# Substitutions in a nanobody against a profilin-1-like protein

The target was a profilin-1-like protein from Hemiscylliidae.

Target sequence: MAWMDYVDSLMTANGVGEVAIVGIGCKSIWAATKNGNFCKITCDQISALLGDIKVLQQNGIQLGDKKYTFVTTDCEQNSAANDWKWITISAKGDLKVSAVIHRTETSLILIEAANTDLKGPSLLEILQRTVNYLLANHI

Starting nanobody (VHH) binder, numbered sequentially: EVKLVESGGGLVQPGGSLRLSCAASGSISNFLIIGWYRQTPGKQRDLVADIFGNSIPAYGDSVKGRFTISRDNTKNTVYLQMNSLKPEDTAVYYCYGWGGDARDYWGQGTQVTVSS

The two are predicted to dock like this:
């Protein structure tokens, strides 16, 4: 009930194409957009996200069946692994849509744009407002 | 451009009830967050209640259990049902919306006064 409601709510925002919420401790999907790619995210892929950011920057990111290019992050590039709160990424292939991953204390929230009209900074703002809402309401 | 217009404010005795309405000139489905803030003179606006997406309400601590927020997408309206009103609930109540266009939308406010 609770986590899938947040996924469904984020999907109402203009230009959002996919959403997932994954647990950091359990490394499993708590909720994801149905019939999309994020519902295919694996435990190993979550483990890679939680690993050394330099590896993400050099090797890119695999989520479900799709590969992504690392674009930007909130932390300094020379910081220790796992310092980041959010990263922005771009889907590889023909359509280079933006996606953003944001940490909470217990989870990662991932959103991907439906098309190239919704750019990374705008997608990040949607996700940051969502995270701030969750924190303010002790969720 | 969406405009938010509040109604339903007024004078009510302690223990009474009041229902505020906020009508939007466009679709409220464009808002990720929509709800109500209130302000007393000389203070900042405080969250009363909002809805995240279509169905996830949140409430300020002072109004939990007494106030209920709801939305009706077919009427482009969000409602605040206020029960068990106290003099401390006296304030100007503002409708608030935020969507994917990164803009804050505020109504003009409606006065609620709880007094004998």
């Amino acid at each position: 009930m609770a986590w899938m409601d947040y996924v469904d709510s984020l999907m109402t925002a203009n230009g959002v194409g996919e959403v997932a919420i994954v647990g950091i401790g359990c490394k499993s999907i708590w909720a994801a957009t149905k019939n999309g790619n994020f519902c295919k995210i694996t435990c190993d892929q979550i483990s890679a996200l939680l690993g050394d950011i330099k590896v993400l920057q050099q090797n890119g990111i695999q989520l479900g069946d799709k590969k992504y290019t690392f674009v930007t992050t909130d932390c300094e590039q020379n910081s220790a692994a796992n310092d980041w709160k959010w990263i922005t990424i771009s889907a590889k292939g023909d359509l280079k849509v933006s996606a953003v991953i944001h940490r909470t204390e217990t989870s990662l929230i991932l959103i991907e744009a439906a098309n190239t009209d919704l750019k990374g900074p705008s997608l990040l703002e949607i996700l940051q407002r969502t995270v701030n809402y969750l924190l303010a309401n002790h969720i | 451009e969406v405009k938010l217009v509040e109604s339903g404010g007024g004078l009510v005795q302690p223990g009474g009830s009041l229902r505020l309405s906020c009508a939007a000139s466009g679709s409220i489905s464009n808002f990720l967050i929509i709800g109500w803030y209130r302000q007393t003179p000389g203070k900042q606006r405080d969250l009363v209640a909002d809805i995240f997406g279509n169905s996830i309400p949140a409430y300020g601590d002072s109004v939990k259990g007494r106030f209920t927020i709801s939305r009706d997408n077919t009427k482009n309206t969000v409602y605040l049902q206020m029960n068990s009103l106290k003099p401390e609930d006296t304030a100007v109540y503002y409708c608030y919306g935020w969507g994917g266009d990164a803009r804050d939308y505020w109504g003009q406010g409606t006065q609620v006064t709880v007094s004998s």

All structures and outcomes here were computed predictions, and none was tested experimentally.

## Trial 1: G53Y

G53Y replaced a glycine in the binder's CDR2 with a large aromatic residue. The glycine's contacts were unknown, because the starting design could not be placed reliably on the target. Upon substitution, the complex was predicted to form less readily. The variant's placement was also uncertain, so no contacts explained the result. The starting sequence remained the working design.

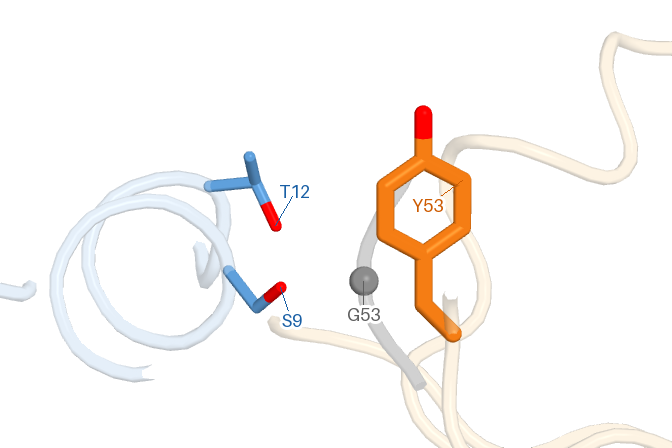
G53Y near target S9 and T12, with the old residue in gray, the new side chain in orange and target residues in blue. These views use one predicted model apiece and draw its polar contacts as dashes; the text follows the consensus of the predictions, so the two can differ.

## Trial 2: F52I

F52I exchanged a CDR2 aromatic ring, whose partners were likewise unknown, for a branched aliphatic side chain. This weakened predicted binding. No dependable binding mode emerged to show why, and the working design kept F52.

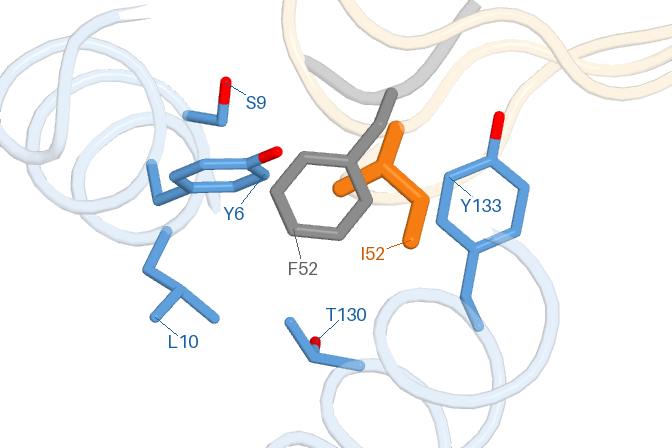
F52I with target Y6, S9, L10, T130 and Y133.

## Trial 3: A58N

A58N replaced a CDR2 alanine that had no assignable contacts. With asparagine in the binder, predicted affinity rose. The nanobody now adopted a defined position, with its N58 against target Y133. The longer, polar side chain probably reached the tyrosine better than a methyl group could. A58N entered the working design.

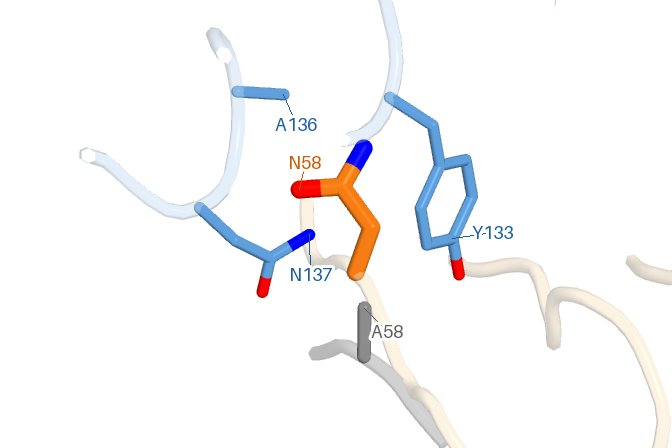
A58N with target Y133, A136 and N137.

## Trial 4: L32H

L32H changed a CDR1 leucine that rested against target S9. The modelled complex formed far less readily, and the substitution was dropped. The binder no longer had a clear placement, possibly because a flat, polar imidazole fitted poorly where the nonpolar leucine had been.

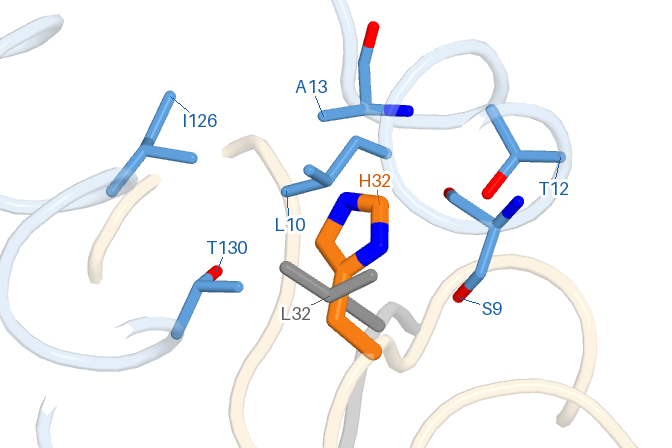
L32H among target S9, L10, T12, A13, I126 and T130.

## Trial 5: W98F/A102V

W98F/A102V altered two CDR3 residues. Binder W98 lay against target E125, I126 and R129, while binder A102 had no consistent partner. The pair strengthened predicted binding and was carried forward.

F98 still met target I126 and R129, and V102 reached S122, E125 and I126 on the same target helix. Binder D104 gained a salt bridge to target R129, although binder I33 lost touch with that arginine. The smaller ring may have let the loop settle while valine added nonpolar surface, but this trial did not separate their effects.

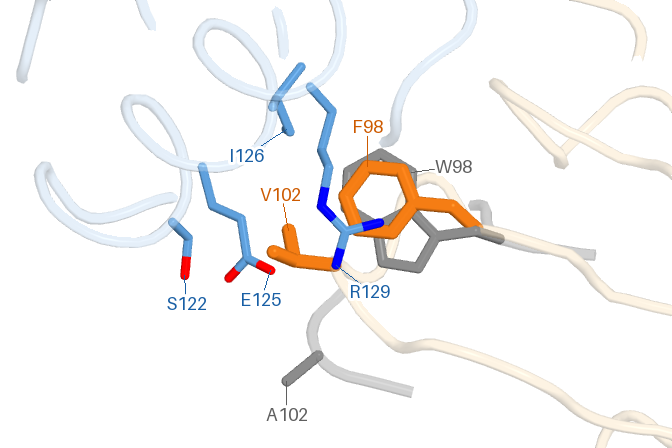
W98F/A102V with target S122, E125, I126 and R129.

## Trial 6: I56V

I56V removed one carbon from a CDR2 isoleucine that touched target M1, Y6 and Y133 and made a backbone hydrogen bond to Y133. With valine in place, expected affinity rose, and the working design took it on.

V56 retained only the hydrogen bond. Binder S55 now met target M1 and Y6, and binder I33 regained target R129. Meanwhile, binder L32 lost target S9 and L10, and binder D50 lost its backbone hydrogen bond to target Y133. A smaller side chain may have eased the loop's fit, though these mixed changes gave no clear explanation.

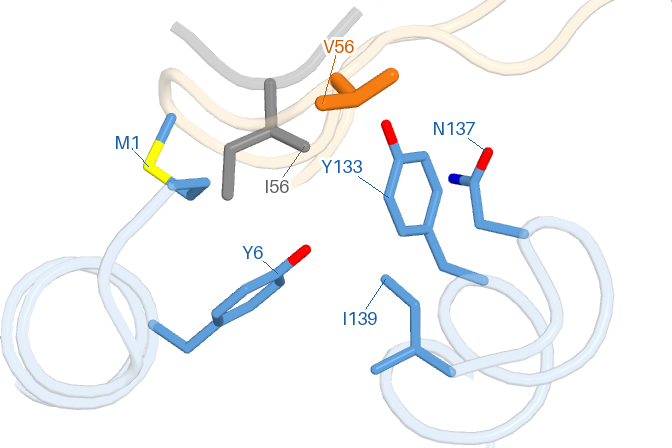
I56V with target M1, Y6, Y133, N137 and I139.

## Trial 7: D50G/P57I/D101Q

D50G/P57I/D101Q spanned two binder loops. In CDR2, D50 lay against target Y133 and P57 grazed target Y133 and N137; in CDR3, D101 brushed target N14. Upon these substitutions, the complex was predicted to form more readily, and all three were kept.

G50 made a backbone hydrogen bond to target Y133, I57 only skimmed target M1, and Q101 had no persistent contact. Binder I33 and framework L47 closed onto target Y133, and binder L32 recovered target L10. Binder F52 lost a backbone hydrogen bond to target Y133, and binder S55 left target M1 and Y6. Removing the charged aspartate plausibly let nonpolar groups gather around Y133, but no single substitution could be credited.

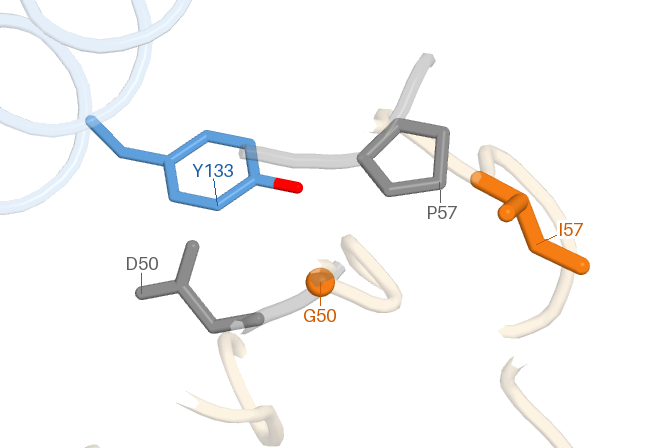
D50G/P57I with target Y133.

## Trial 8: V56I/N58R

V56I/N58R enlarged two CDR2 residues. Binder V56 by now touched target M1, D5 and Y6. Binder N58 hydrogen-bonded to target Y6 and Y133 and lay against Y133 and N137. The pair greatly weakened predicted binding and was discarded.

The variant had no trustworthy orientation. Arginine may have been too long to reproduce asparagine's hydrogen bonds, and isoleucine had already proved less favorable than valine at position 56, so either could have contributed.

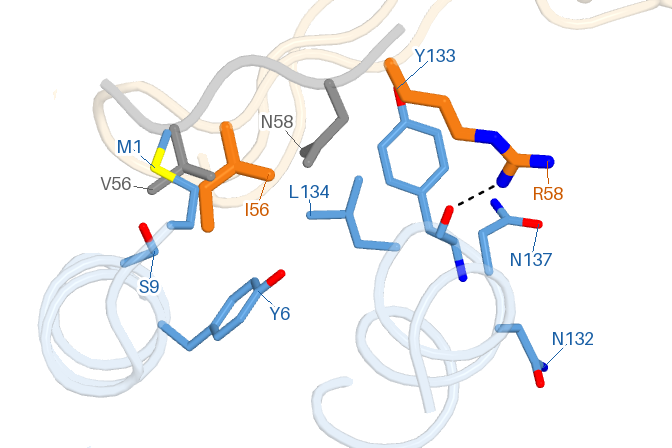
V56I/N58R with target residues including M1, Y6, Y133 and N137.

## Trial 9: I33T/I51Y/Y59L

I33T/I51Y/Y59L changed CDR1 I33, which contacted target R129 and Y133, along with CDR2 I51 and Y59, which lightly touched target Y133 and N137, respectively. With all three in the binder, predicted affinity fell sharply, and the working design stood.

No reliable interface remained to inspect. Threonine may have offered too little nonpolar surface at position 33, or the other substitutions may have reshaped CDR2.

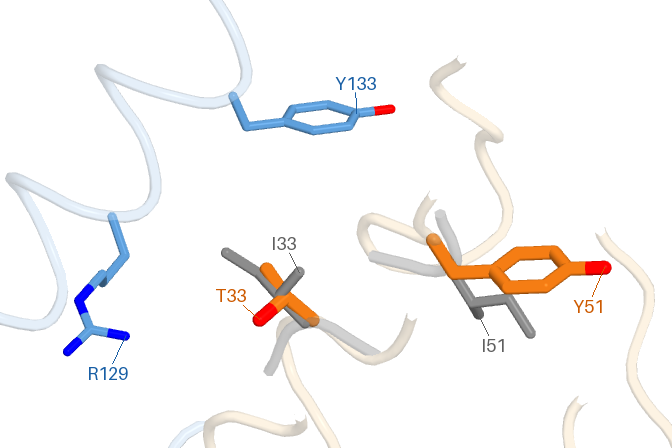
I33T/I51Y with target R129 and Y133.

## Trial 10: L32T/I33V/G53F

L32T/I33V/G53F shortened two CDR1 side chains and added a ring to CDR2. Binder L32 touched target L10, binder I33 met target R129 and Y133, and binder G53 grazed target S9 and T12. The complex was expected to form far less readily, so none was retained.

The variant's position was unresolved. Lost CDR1 packing and crowding at position 53 were both plausible causes, the latter consistent with G53Y.

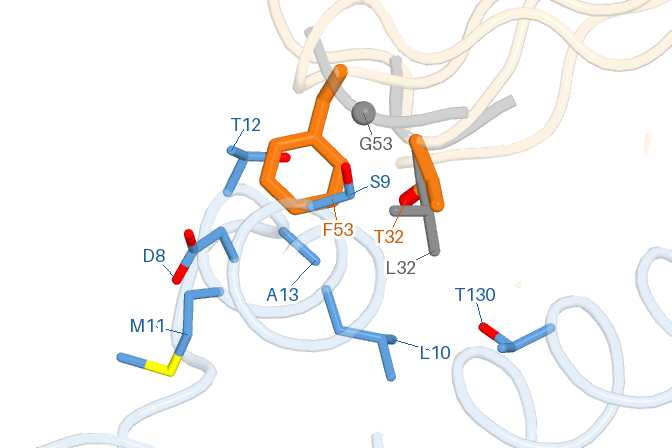
L32T/G53F overlaid on the working design's pose, near target S9, L10, T12 and T130.

## Trial 11: I33Y/G53A/V56I

I33Y/G53A/V56I added bulk at three binder positions: I33 against target R129 and Y133, G53 just reaching target S9 and T12, and V56 against target M1, D5 and Y6. The combination strongly weakened modelled binding and was set aside.

New contacts could not be assigned with confidence. The interface may have lacked room for the larger residues, though their individual effects were unknown.

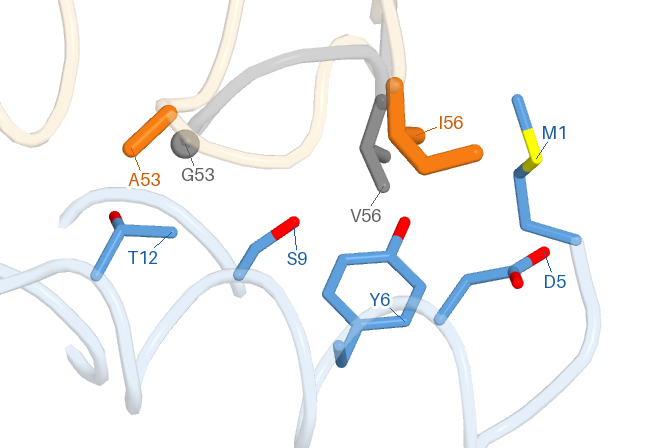
G53A/V56I overlaid on the working design's pose, with target M1, D5, Y6, S9 and T12.

## Trial 12: F52N/N58Y

F52N/N58Y removed one CDR2 ring and introduced another. Binder F52 contacted target Y6, S9, L10, T130 and Y133, with a backbone hydrogen bond to S9. Binder N58 hydrogen-bonded to both target tyrosines and touched target N137. With this pair introduced, computed affinity fell steeply, and the working design was unchanged.

The variant found no well-defined binding mode. Asparagine probably could not fill the space left by phenylalanine, and tyrosine may have been too bulky for the hydrogen-bonding site at position 58.

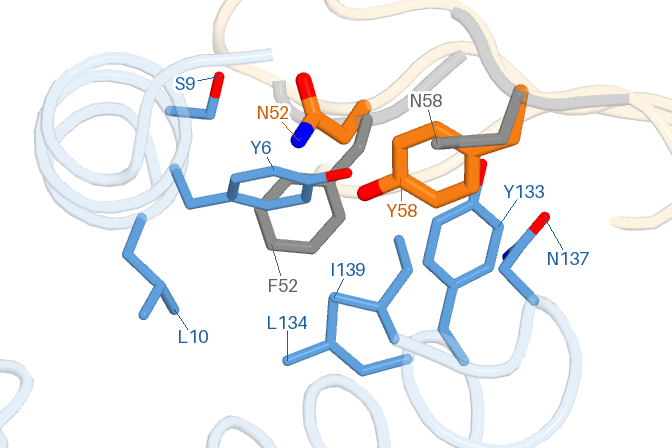
F52N/N58Y overlaid on the working design's pose, near target Y6, S9, L10, Y133 and N137.

## Trial 13: F98W

F98W restored the original CDR3 tryptophan where phenylalanine lay against target I126 and R129. Upon this reversal, the complex was predicted to form far less readily, and F98 stayed.

W98 touched the same two residues. However, binder V102 lost target S122 and E125 while gaining a backbone hydrogen bond to target R129, and binder I33 lost that arginine. The larger ring apparently displaced its neighbors. This single substitution showed that phenylalanine mattered in its own right, at least in this background.

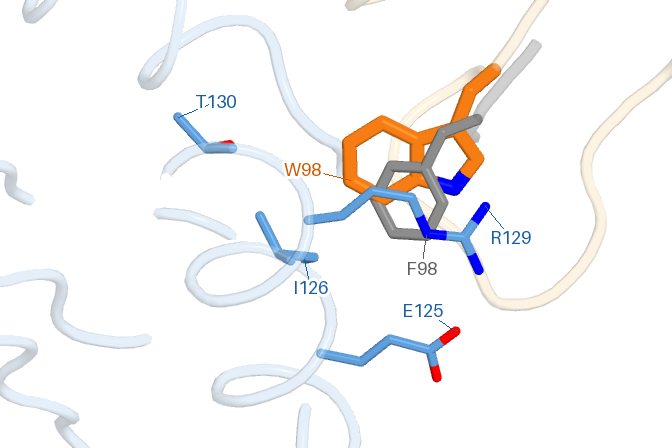
F98W with target E125, I126, R129 and T130.

## Trial 14: F52L/N58R

F52L/N58R replaced the binder ring that bridged the target's N- and C-terminal helices and the amide that hydrogen-bonded to target Y6 and Y133. These substitutions greatly weakened predicted binding and were not adopted.

The binder shifted. Its L52 kept the backbone hydrogen bond to target S9 but lay against only S9 and Y133. Its R58 made backbone-mediated hydrogen bonds with target Y133 and touched Y133 and A136, with no bond to Y6. Binder L47 lost target N137, and binder V102 lost target S122. A looser hold on the N-terminal helix, through either substitution or both, was a likely cause.

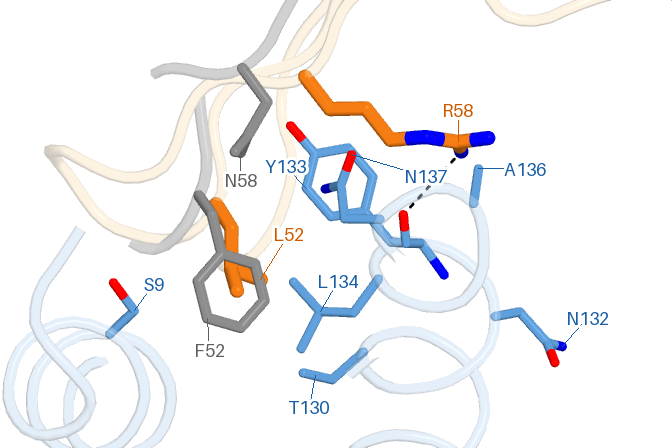
F52L/N58R near target S9, T130, Y133, A136 and N137.

## Trial 15: L32F/F52I

L32F/F52I changed binder L32, beside target L10, and binder F52, set among target Y6, S9, L10, T130 and Y133. With both in place, predicted affinity fell substantially, and neither was kept.

F32 still touched only target L10, while I52 retained just the backbone hydrogen bond to target S9. Binder N58 lost its bond to target Y6, and binder L47 lost target N137. A ring at position 32 seemingly could not compensate for losing the one at 52, in line with the earlier result for F52I alone.

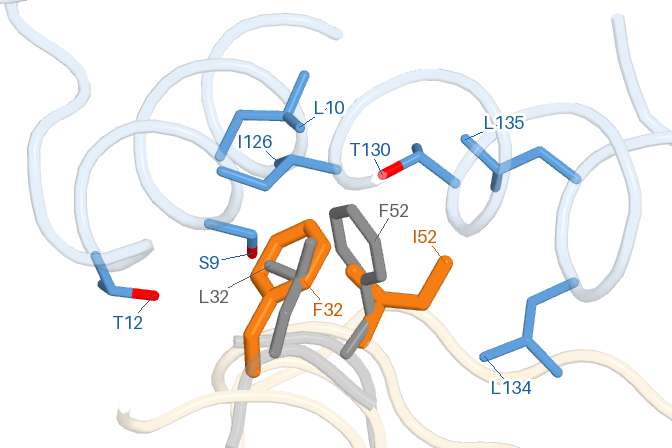
L32F/F52I near target S9, L10, T12, I126 and T130.

## Trial 16: G50R

G50R put a long, charged side chain on the CDR2 glycine whose backbone hydrogen-bonded to target Y133. The modelled complex formed far less readily, and the working design kept G50.

The variant could not be positioned with any certainty. There was probably little room for bulk or charge beside target Y133, which would also fit the earlier gain from the set containing D50G.

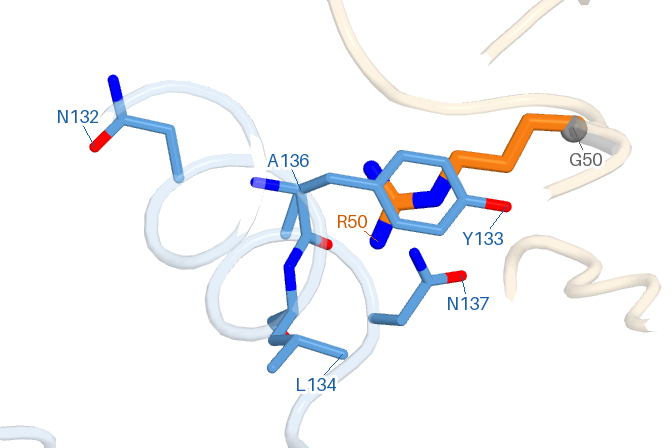
G50R overlaid on the working design's pose, with target N132, Y133, L134, A136 and N137.

## The final design and what the target favored

The best design came from trial 7 and carried D50G/I56V/P57I/A58N/W98F/D101Q/A102V. It was predicted to bind far better than the start, with a confidently modelled interface.

Final sequence: EVKLVESGGGLVQPGGSLRLSCAASGSISNFLIIGWYRQTPGKQRDLVAGIFGNSVINYGDSVKGRFTISRDNTKNTVYLQMNSLKPEDTAVYYCYGFGGQVRDYWGQGTQVTVSS

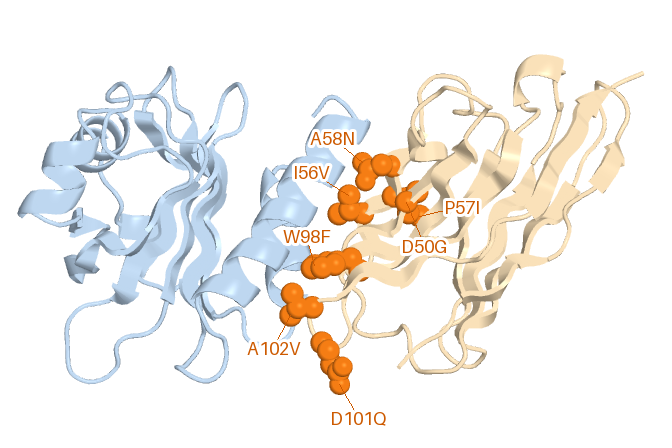
The final complex, with the target in pale blue, the binder in pale orange and side chains that differ from the start as orange spheres.

The predictions favored a binder that spanned the target's two terminal helices and surrounded target Y133. In the binder's CDR2, that meant phenylalanine at 52 to reach both helices, a compact amide at 58 to hydrogen-bond to target Y6 and Y133, glycine at 50 and valine at 56. Aliphatic binder residues completed the patch: L32 on target L10, I33 on target R129 and Y133, and L47 on target Y133 and N137. In CDR3, F98 and V102 covered the target helix around I126, while acidic D104 paired with target R129.

The predictions argued against histidine at binder position 32, arginine at 50, isoleucine at 52, and added bulk at 53, 56 or 98. Replacing binder I33 or putting large residues at 58 also fared poorly, though these were tried only alongside other substitutions.